User: An aspartate in a loop crowded with other aspartates marks this site on a bacterial protein, the Activator of Hsp90 ATPase homologue 1/2-like C-terminal domain-containing protein.

The target sequence is: MPRLDRATTDVPATPAEVYAAFVDADALAEWLPPDGMRGELSDARLREGGGFTMTLHYPDGAGGHGKTTDDSDVSRVAIDELVEGERVVWGVEFDSDDPDNAGRMTMTWTFSANDAGGTRVAIDATDVPPGIDADAHQQGLEASLANLAARFPAS

The starting minibinder, 94 residues long, is: LPEKDIGKSPEQIHIEGQMEEVQKPLAPYWKPQRALKKEIYALLFMDVKALSEEERAARNARKEEVKAEMRPLKVKIKPWRIVLEELKRQLAAL

Co-folded model of the target and the binder:
Amino acid sequence: MPRLDRATTDVPATPAEVYAAFVDADALAEWLPPDGMRGELSDARLREGGGFTMTLHYPDGAGGHGKTTDDSDVSRVAIDELVEGERVVWGVEFDSDDPDNAGRMTMTWTFSANDAGGTRVAIDATDVPPGIDADAHQQGLEASLANLAARFPAS
Amino acid sequence: LPEKDIGKSPEQIHIEGQMEEVQKPLAPYWKPQRALKKEIYALLFMDVKALSEEERAARNARKEEVKAEMRPLKVKIKPWRIVLEELKRQLAAL
Repeated sequence: MPRLDRATTDVPATPAEVYAAFVDADALAEWLPPDGMRGELSDARLREGGGFTMTLHYPDGAGGHGKTTDDSDVSRVAIDELVEGERVVWGVEFDSDDPDNAGRMTMTWTFSANDAGGTRVAIDATDVPPGIDADAHQQGLEASLANLAARFPAS
Repeated sequence: LPEKDIGKSPEQIHIEGQMEEVQKPLAPYWKPQRALKKEIYALLFMDVKALSEEERAARNARKEEVKAEMRPLKVKIKPWRIVLEELKRQLAAL
């Protein structure tokens, strides 16, 4: 059966406002990393045909203020599609020596107005490399969505 | 031709074969690395509010142990990563 890793959340902001957090490099670096990890974006071209590199650092004790690359996971994101307020599609490749992490994962973000004046955000990850642990990936997607929602406190 | 090579040029098959040969000696390092990554994510996603002070200290200590176990694996892999990245560049240029 094809693997689908899916998470959803409701955000108290319009679809256009939520979409804006996907085309702002500082916003992406803040919300996309799961809690307990620090993210750095590099080489960001936030337009269709562009992309970015995400470096996720594990929490550390000593020099963890962004200095240790040995304690990081790196992924390269291509931006395949941007539809303002509706959809964002990424192609993601993991920089890994594990051959089961090879390939290009597709992440499809969709935004739809909900009945409370906010937005339902859904993420569907397909073509997920088999070396990516399903439970960890699910928890990471849920953490990223919680971070995204936290950027928009209810008025 | 093996099924995986149908439709590939001789140059593509050659480069992919070189990548496979570089990846074989890395298996003793990336397999335990995968297990350690699974553990560190499980530790990161624990509900720390439900833990006692002693349990939080143990969780944090285990996180540091896992990171320390991963470091020598990354050191062993690093020189081969440079080779693999060059082979990937050659493949993309075809």

How do its variants compare around that aspartate, Asp97, and beyond?

Expert: Every structure and every change in binding here is computed, with none measured. Each candidate is compared with the parent, the best design so far. Substitutions are always in the binder, and the residues they contact are the target's.

User: What happens with Trp30 to Leu in helix 1, plus Leu84 to His in helix 2?

Expert: The starting design cannot be placed reliably on the target, so the old contacts are unknown. The pair is expected to hurt. This candidate has no dependable placement either, leaving the result unexplained.

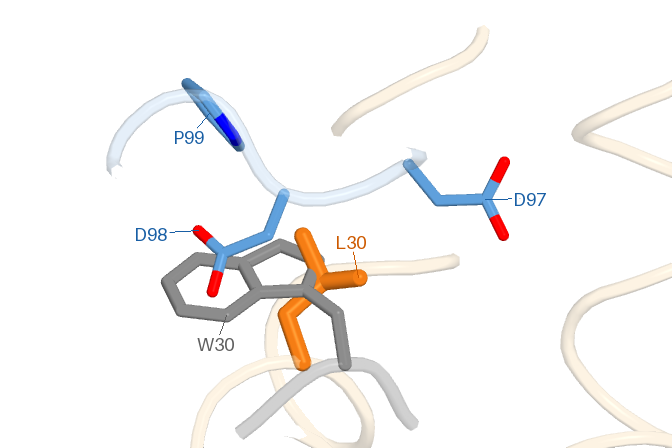
Trp30 to Leu near target Asp97, Asp98 and Pro99, with the old side chain gray, the new one orange and target residues blue. These views use one predicted model apiece and draw its polar contacts as dashes; the description keeps to bonds found in a majority of the models.

User: And Trp30 to Asn, with Leu1 to Met in a loop?

Expert: Again, neither old residue has known contacts. These substitutions are also expected to hurt. The binding geometry stays uncertain, and neither can be blamed alone.

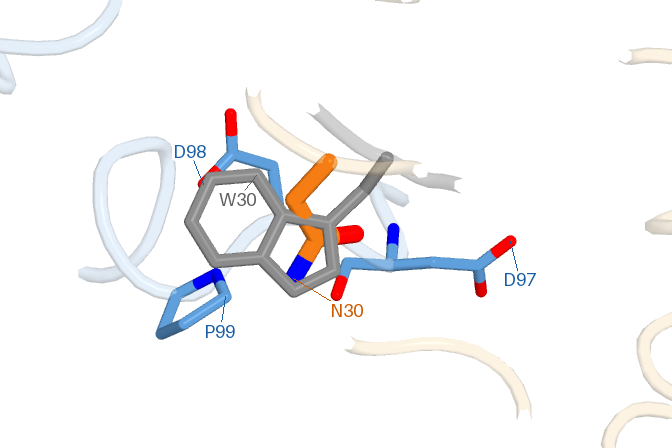
Trp30 to Asn beside target Asp97, Asp98 and Pro99.

User: What about Trp30 to His by itself?

Expert: Replacing the same tryptophan this way is expected to help, and the candidate becomes the parent. The binder now has a defined placement, with His30 against Asp97, Asp98 and Pro99. A compact polar ring probably suits this acidic loop better than bulky tryptophan. Leucine and asparagine lack such a ring, though neither is tested alone.

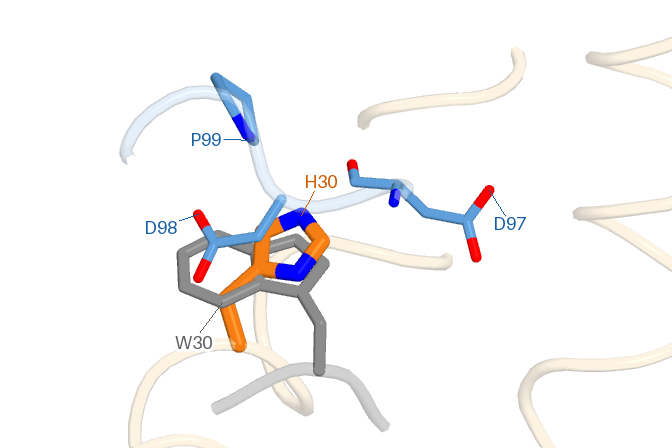
Trp30 to His with target Asp97, Asp98 and Pro99.

User: How does Ile6 to Glu fare?

Expert: Ile6 sits in a loop and makes no lasting contact with the target. Predicted binding is about the same, so the parent stays. Glu6 finds no steady partner either, which likely explains the indifference.

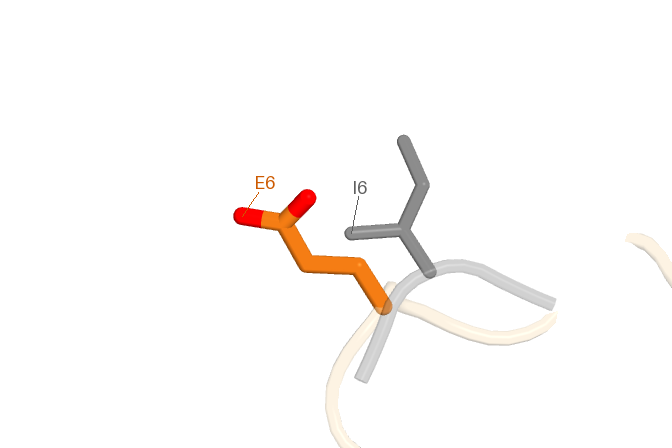
Ile6 to Glu, with no target residue close enough to draw.

User: What does Arg34 to Thr do?

Expert: Arg34, in helix 1, forms salt bridges with Asp98 and Asp100 and rests against Asp100 and Gly131. The substitution is expected to hurt badly. No reliable complex emerges, presumably because short, neutral threonine cannot replace those charge pairs.

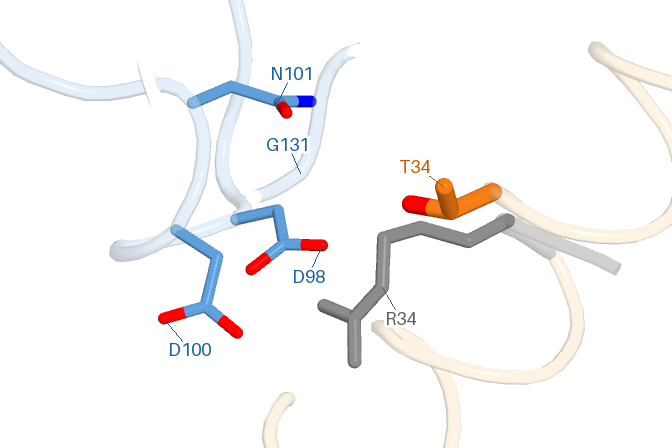
Arg34 to Thr, overlaid on the parent's pose, with target Asp98, Asp100, Asn101 and Gly131.

User: And Arg34 to Glu together with Leu26 to Ile?

Expert: Arg34 holds those same salt bridges, while Leu26, also in helix 1, only grazes Asp97. Together they are expected to hurt greatly, and the binder's placement becomes uncertain. Glutamate is probably repelled by the aspartates, although Ile26 may contribute.

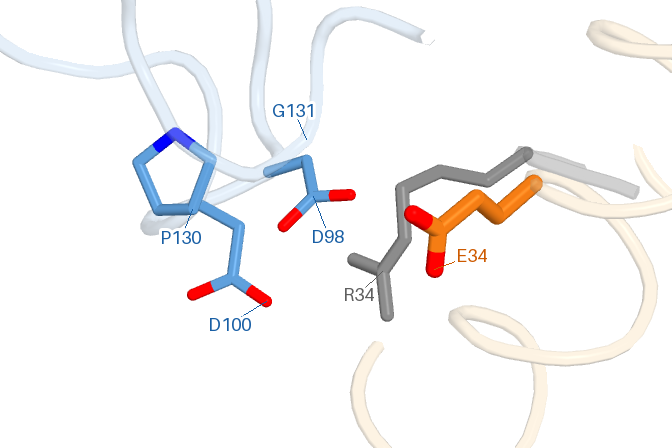
Arg34 to Glu, overlaid on the parent's pose, with target Asp98, Asp100, Pro130 and Gly131.

User: What about Arg81 to Met in helix 2?

Expert: Arg81 makes a salt bridge with Asp97. Methionine here is expected to hurt severely, leaving no trustworthy model of the complex. It keeps much of the length but none of the charge, suggesting that the charged tip is what matters.

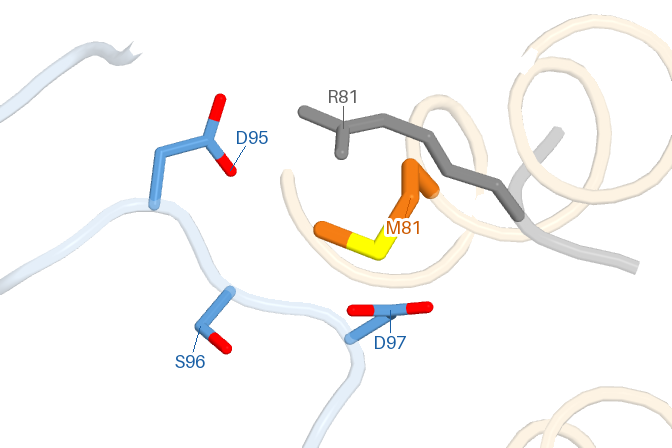
Arg81 to Met near target Asp95, Ser96 and Asp97.

User: How about Leu26 to His with Glu85 to Phe?

Expert: Leu26 brushes Asp97, and Glu85, in helix 2, lies near the similarly charged Asp95. This candidate is expected to hurt a great deal and has no clear docking position. Any relief of repulsion is apparently outweighed, but the contacts do not show why, or through which substitution.

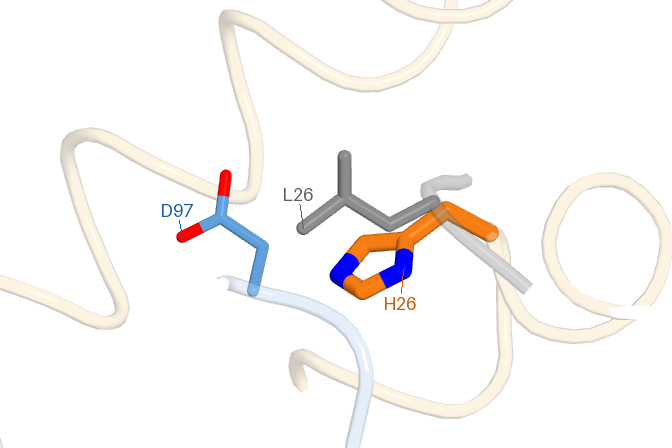
Leu26 to His beside target Asp97.

User: What follows from Lys37 to Val?

Expert: Lys37 reaches from helix 1 to form a salt bridge with Asp73, on a target strand. Valine is expected to hurt sharply, and the binder can no longer be placed with confidence. The cause could be the lost bridge or valine itself, whose branching next to the backbone suits helices poorly.

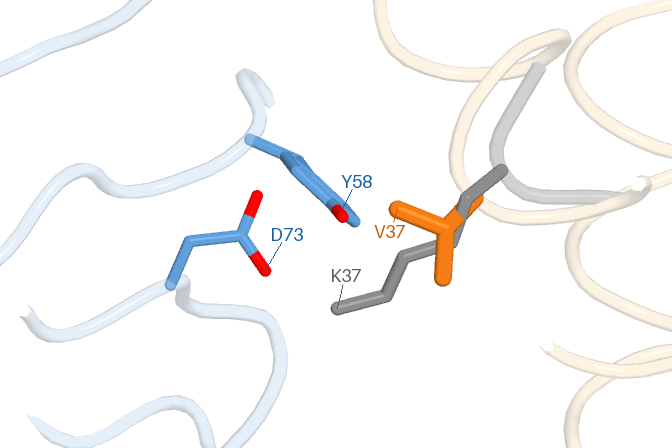
Lys37 to Val, overlaid on the parent's pose, with target Tyr58 and Asp73.

User: And Gln23 to Tyr?

Expert: Gln23, in helix 1, hydrogen-bonds to the Asp97 backbone and leans on Pro99. The swap is expected to hurt. Tyr23 still meets Pro99 but lacks the hydrogen bond, a likely reason. Elsewhere, binder Lys88 gains a hydrogen bond to the Ser96 backbone, while Leu44 loses contact with Pro59 and Arg81 loses its bridge to Asp97.

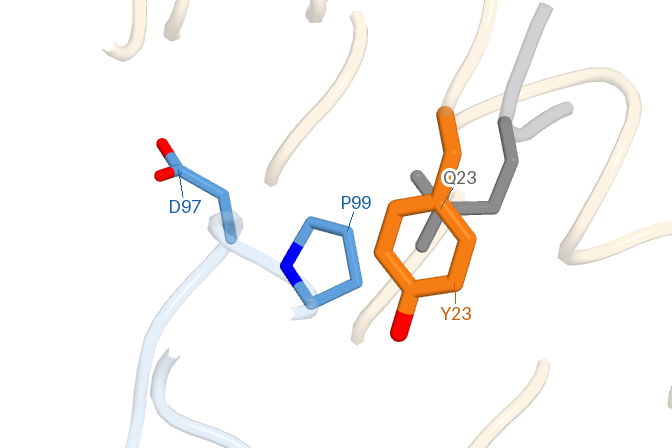
Gln23 to Tyr with target Asp97 and Pro99.

User: What about Gln23 to Lys alongside Lys88 to Glu?

Expert: Gln23 engages the Asp97 backbone and Pro99, and Lys88, in helix 2, just reaches Ser96. The combination is expected to hurt heavily, with no convincing arrangement on the target. Losing glutamine's hydrogen bond or adding negative charge near the acidic loop could each be responsible.

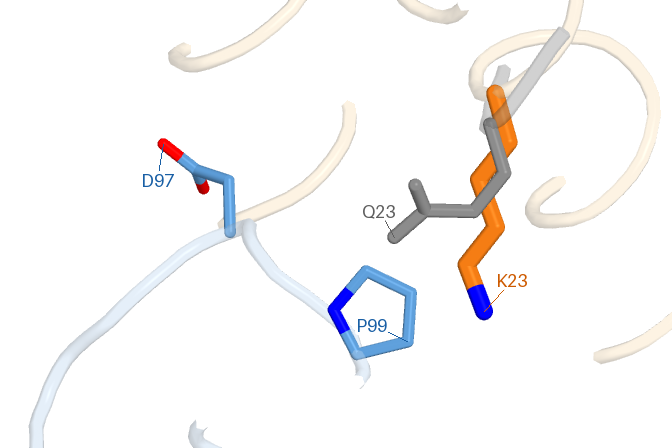
Gln23 to Lys, overlaid on the parent's pose, with target Asp97 and Pro99.

User: How does Arg34 to Lys compare?

Expert: This replaces the arginine that pairs with Asp98 and Asp100. Even with the charge kept, it is expected to hurt, though less than threonine. Lys34 touches Gly131 but forms neither bridge, and binder Arg81 loses its bridge to Asp97. Arginine's longer reach and broad guanidinium group seem necessary to span the aspartates.

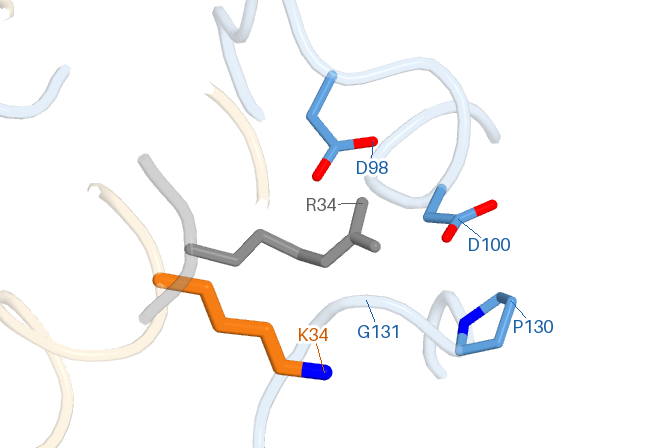
Arg34 to Lys among target Asp98, Asp100, Pro130 and Gly131.

User: What does Lys63 to Tyr do?

Expert: Lys63, in helix 2, makes only glancing contact with Pro59. Tyrosine is expected to help, and it joins His30 in the parent. Tyr63 hydrogen-bonds to the Pro59 backbone and lies against Pro59, Gly61 and Ala62. These small loop residues probably leave room for a flat ring and expose backbone for its hydroxyl.

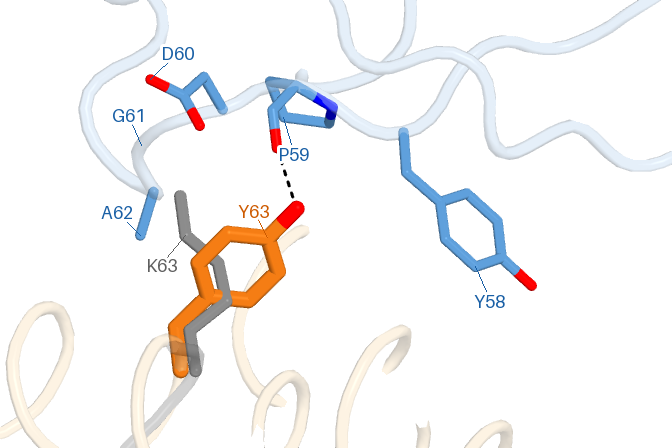
Lys63 to Tyr beside target Tyr58, Pro59, Asp60, Gly61 and Ala62.

User: And Leu44 to Ile with Ile77 to Arg?

Expert: Leu44, in helix 1, sits against Met37 and Pro59, while Ile77, in helix 2, scarcely reaches Asp97. The pair is expected to help greatly, and both are carried forward. Ile44 nestles against Gly36, Met37 and Tyr58, and Arg77 forms a salt bridge with Asp97. Binder Leu26 now presses on Asp97, and His30 gives up Pro99 while hydrogen-bonding to Asp97's side chain and backbone. Better nonpolar fit and added charge pairing may both contribute, but their shares cannot be separated.

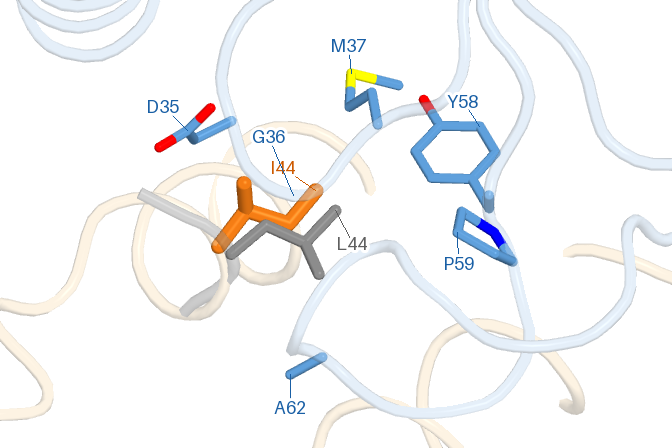
Leu44 to Ile with target Asp35, Gly36, Met37, Tyr58, Pro59 and Ala62.

User: What about Gln23 to Phe with Ile44 to Gln?

Expert: Gln23 still holds the Asp97 backbone and touches Pro99, and Ile44 covers Gly36, Met37 and Tyr58. Changing both is expected to hurt considerably. Phe23 keeps only Pro99. Gln44 hydrogen-bonds to the Asp35 backbone and meets Pro59, and binder Glu64 comes against Asp60. Phenylalanine loses the hydrogen bond as tyrosine does, and glutamine gives up isoleucine's packing, so either could be costly.

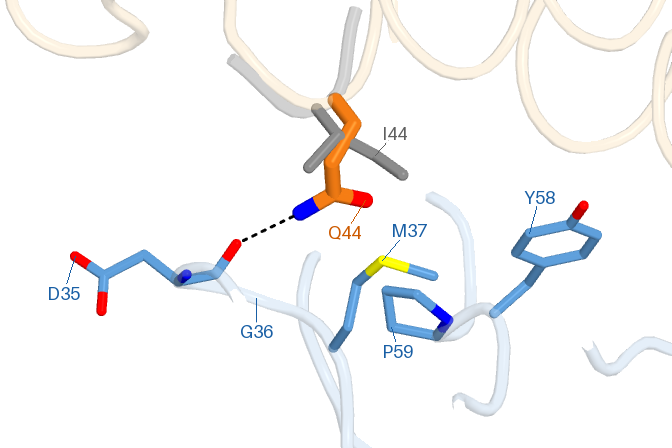
Ile44 to Gln near target Asp35, Gly36, Met37, Tyr58 and Pro59.

User: How does Lys37 to Asn fare?

Expert: Lys37 still pairs with Asp73. Binding is expected to be about unchanged, and the parent is kept. Asn37 loses the bridge and merely skims Tyr58, so the bridge appears dispensable here. Valine's penalty may therefore reflect its shape, or an earlier parent with less support elsewhere.

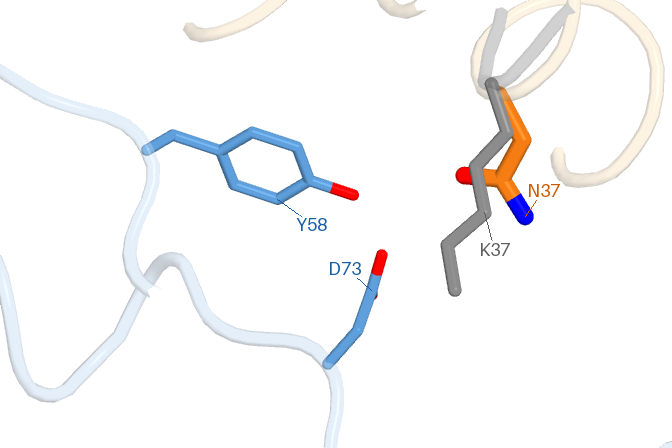
Lys37 to Asn with target Tyr58 and Asp73.

User: Which design comes out best overall?

Expert: The one combining Trp30 to His, Leu44 to Ile, Lys63 to Tyr and Ile77 to Arg. It is predicted to bind far better than the start, with a confidently modelled interface.

Its sequence is: LPEKDIGKSPEQIHIEGQMEEVQKPLAPYHKPQRALKKEIYALIFMDVKALSEEERAARNARYEEVKAEMRPLKVKRKPWRIVLEELKRQLAAL

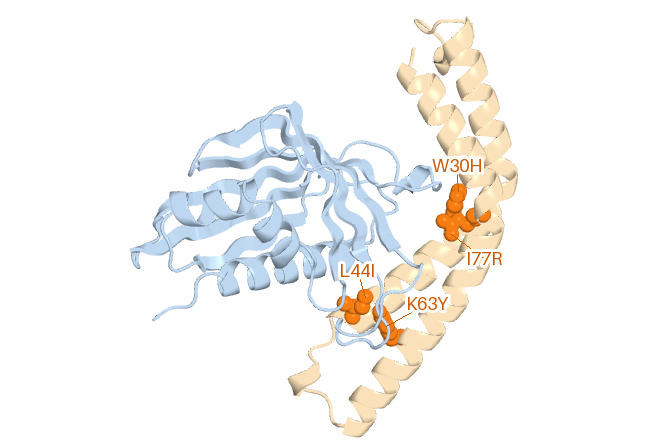
The final complex, with the target pale blue, the binder pale orange and side chains that differ from the start as orange spheres.

User: So what does this target want from a binder?

Expert: The predictions favor arginines and hydrogen-bonding groups around the acidic loop. Binder Arg34 pairs with Asp98 and Asp100, Arg81 with Asp95 and Asp97, and Arg77 with Asp97, while Gln23 and His30 hold that residue's backbone.

Around target Met37, Tyr58 and Pro59, they favor close packing from an aromatic ring at binder position 63 and a nonpolar side chain at 44, although Ile44 and Arg77 are supported only as a pair. Binder Tyr41, Phe45 and Lys67 also line the modelled interface but are untested.

They disfavor threonine, glutamate or even lysine at 34, losing the charge at 81, aromatic rings at 23, tryptophan at 30 and valine at 37, with the glutamate seen only beside another substitution. A modelled salt bridge need not be essential, as position 37 suggests, but those to the acidic loop look the most worth keeping.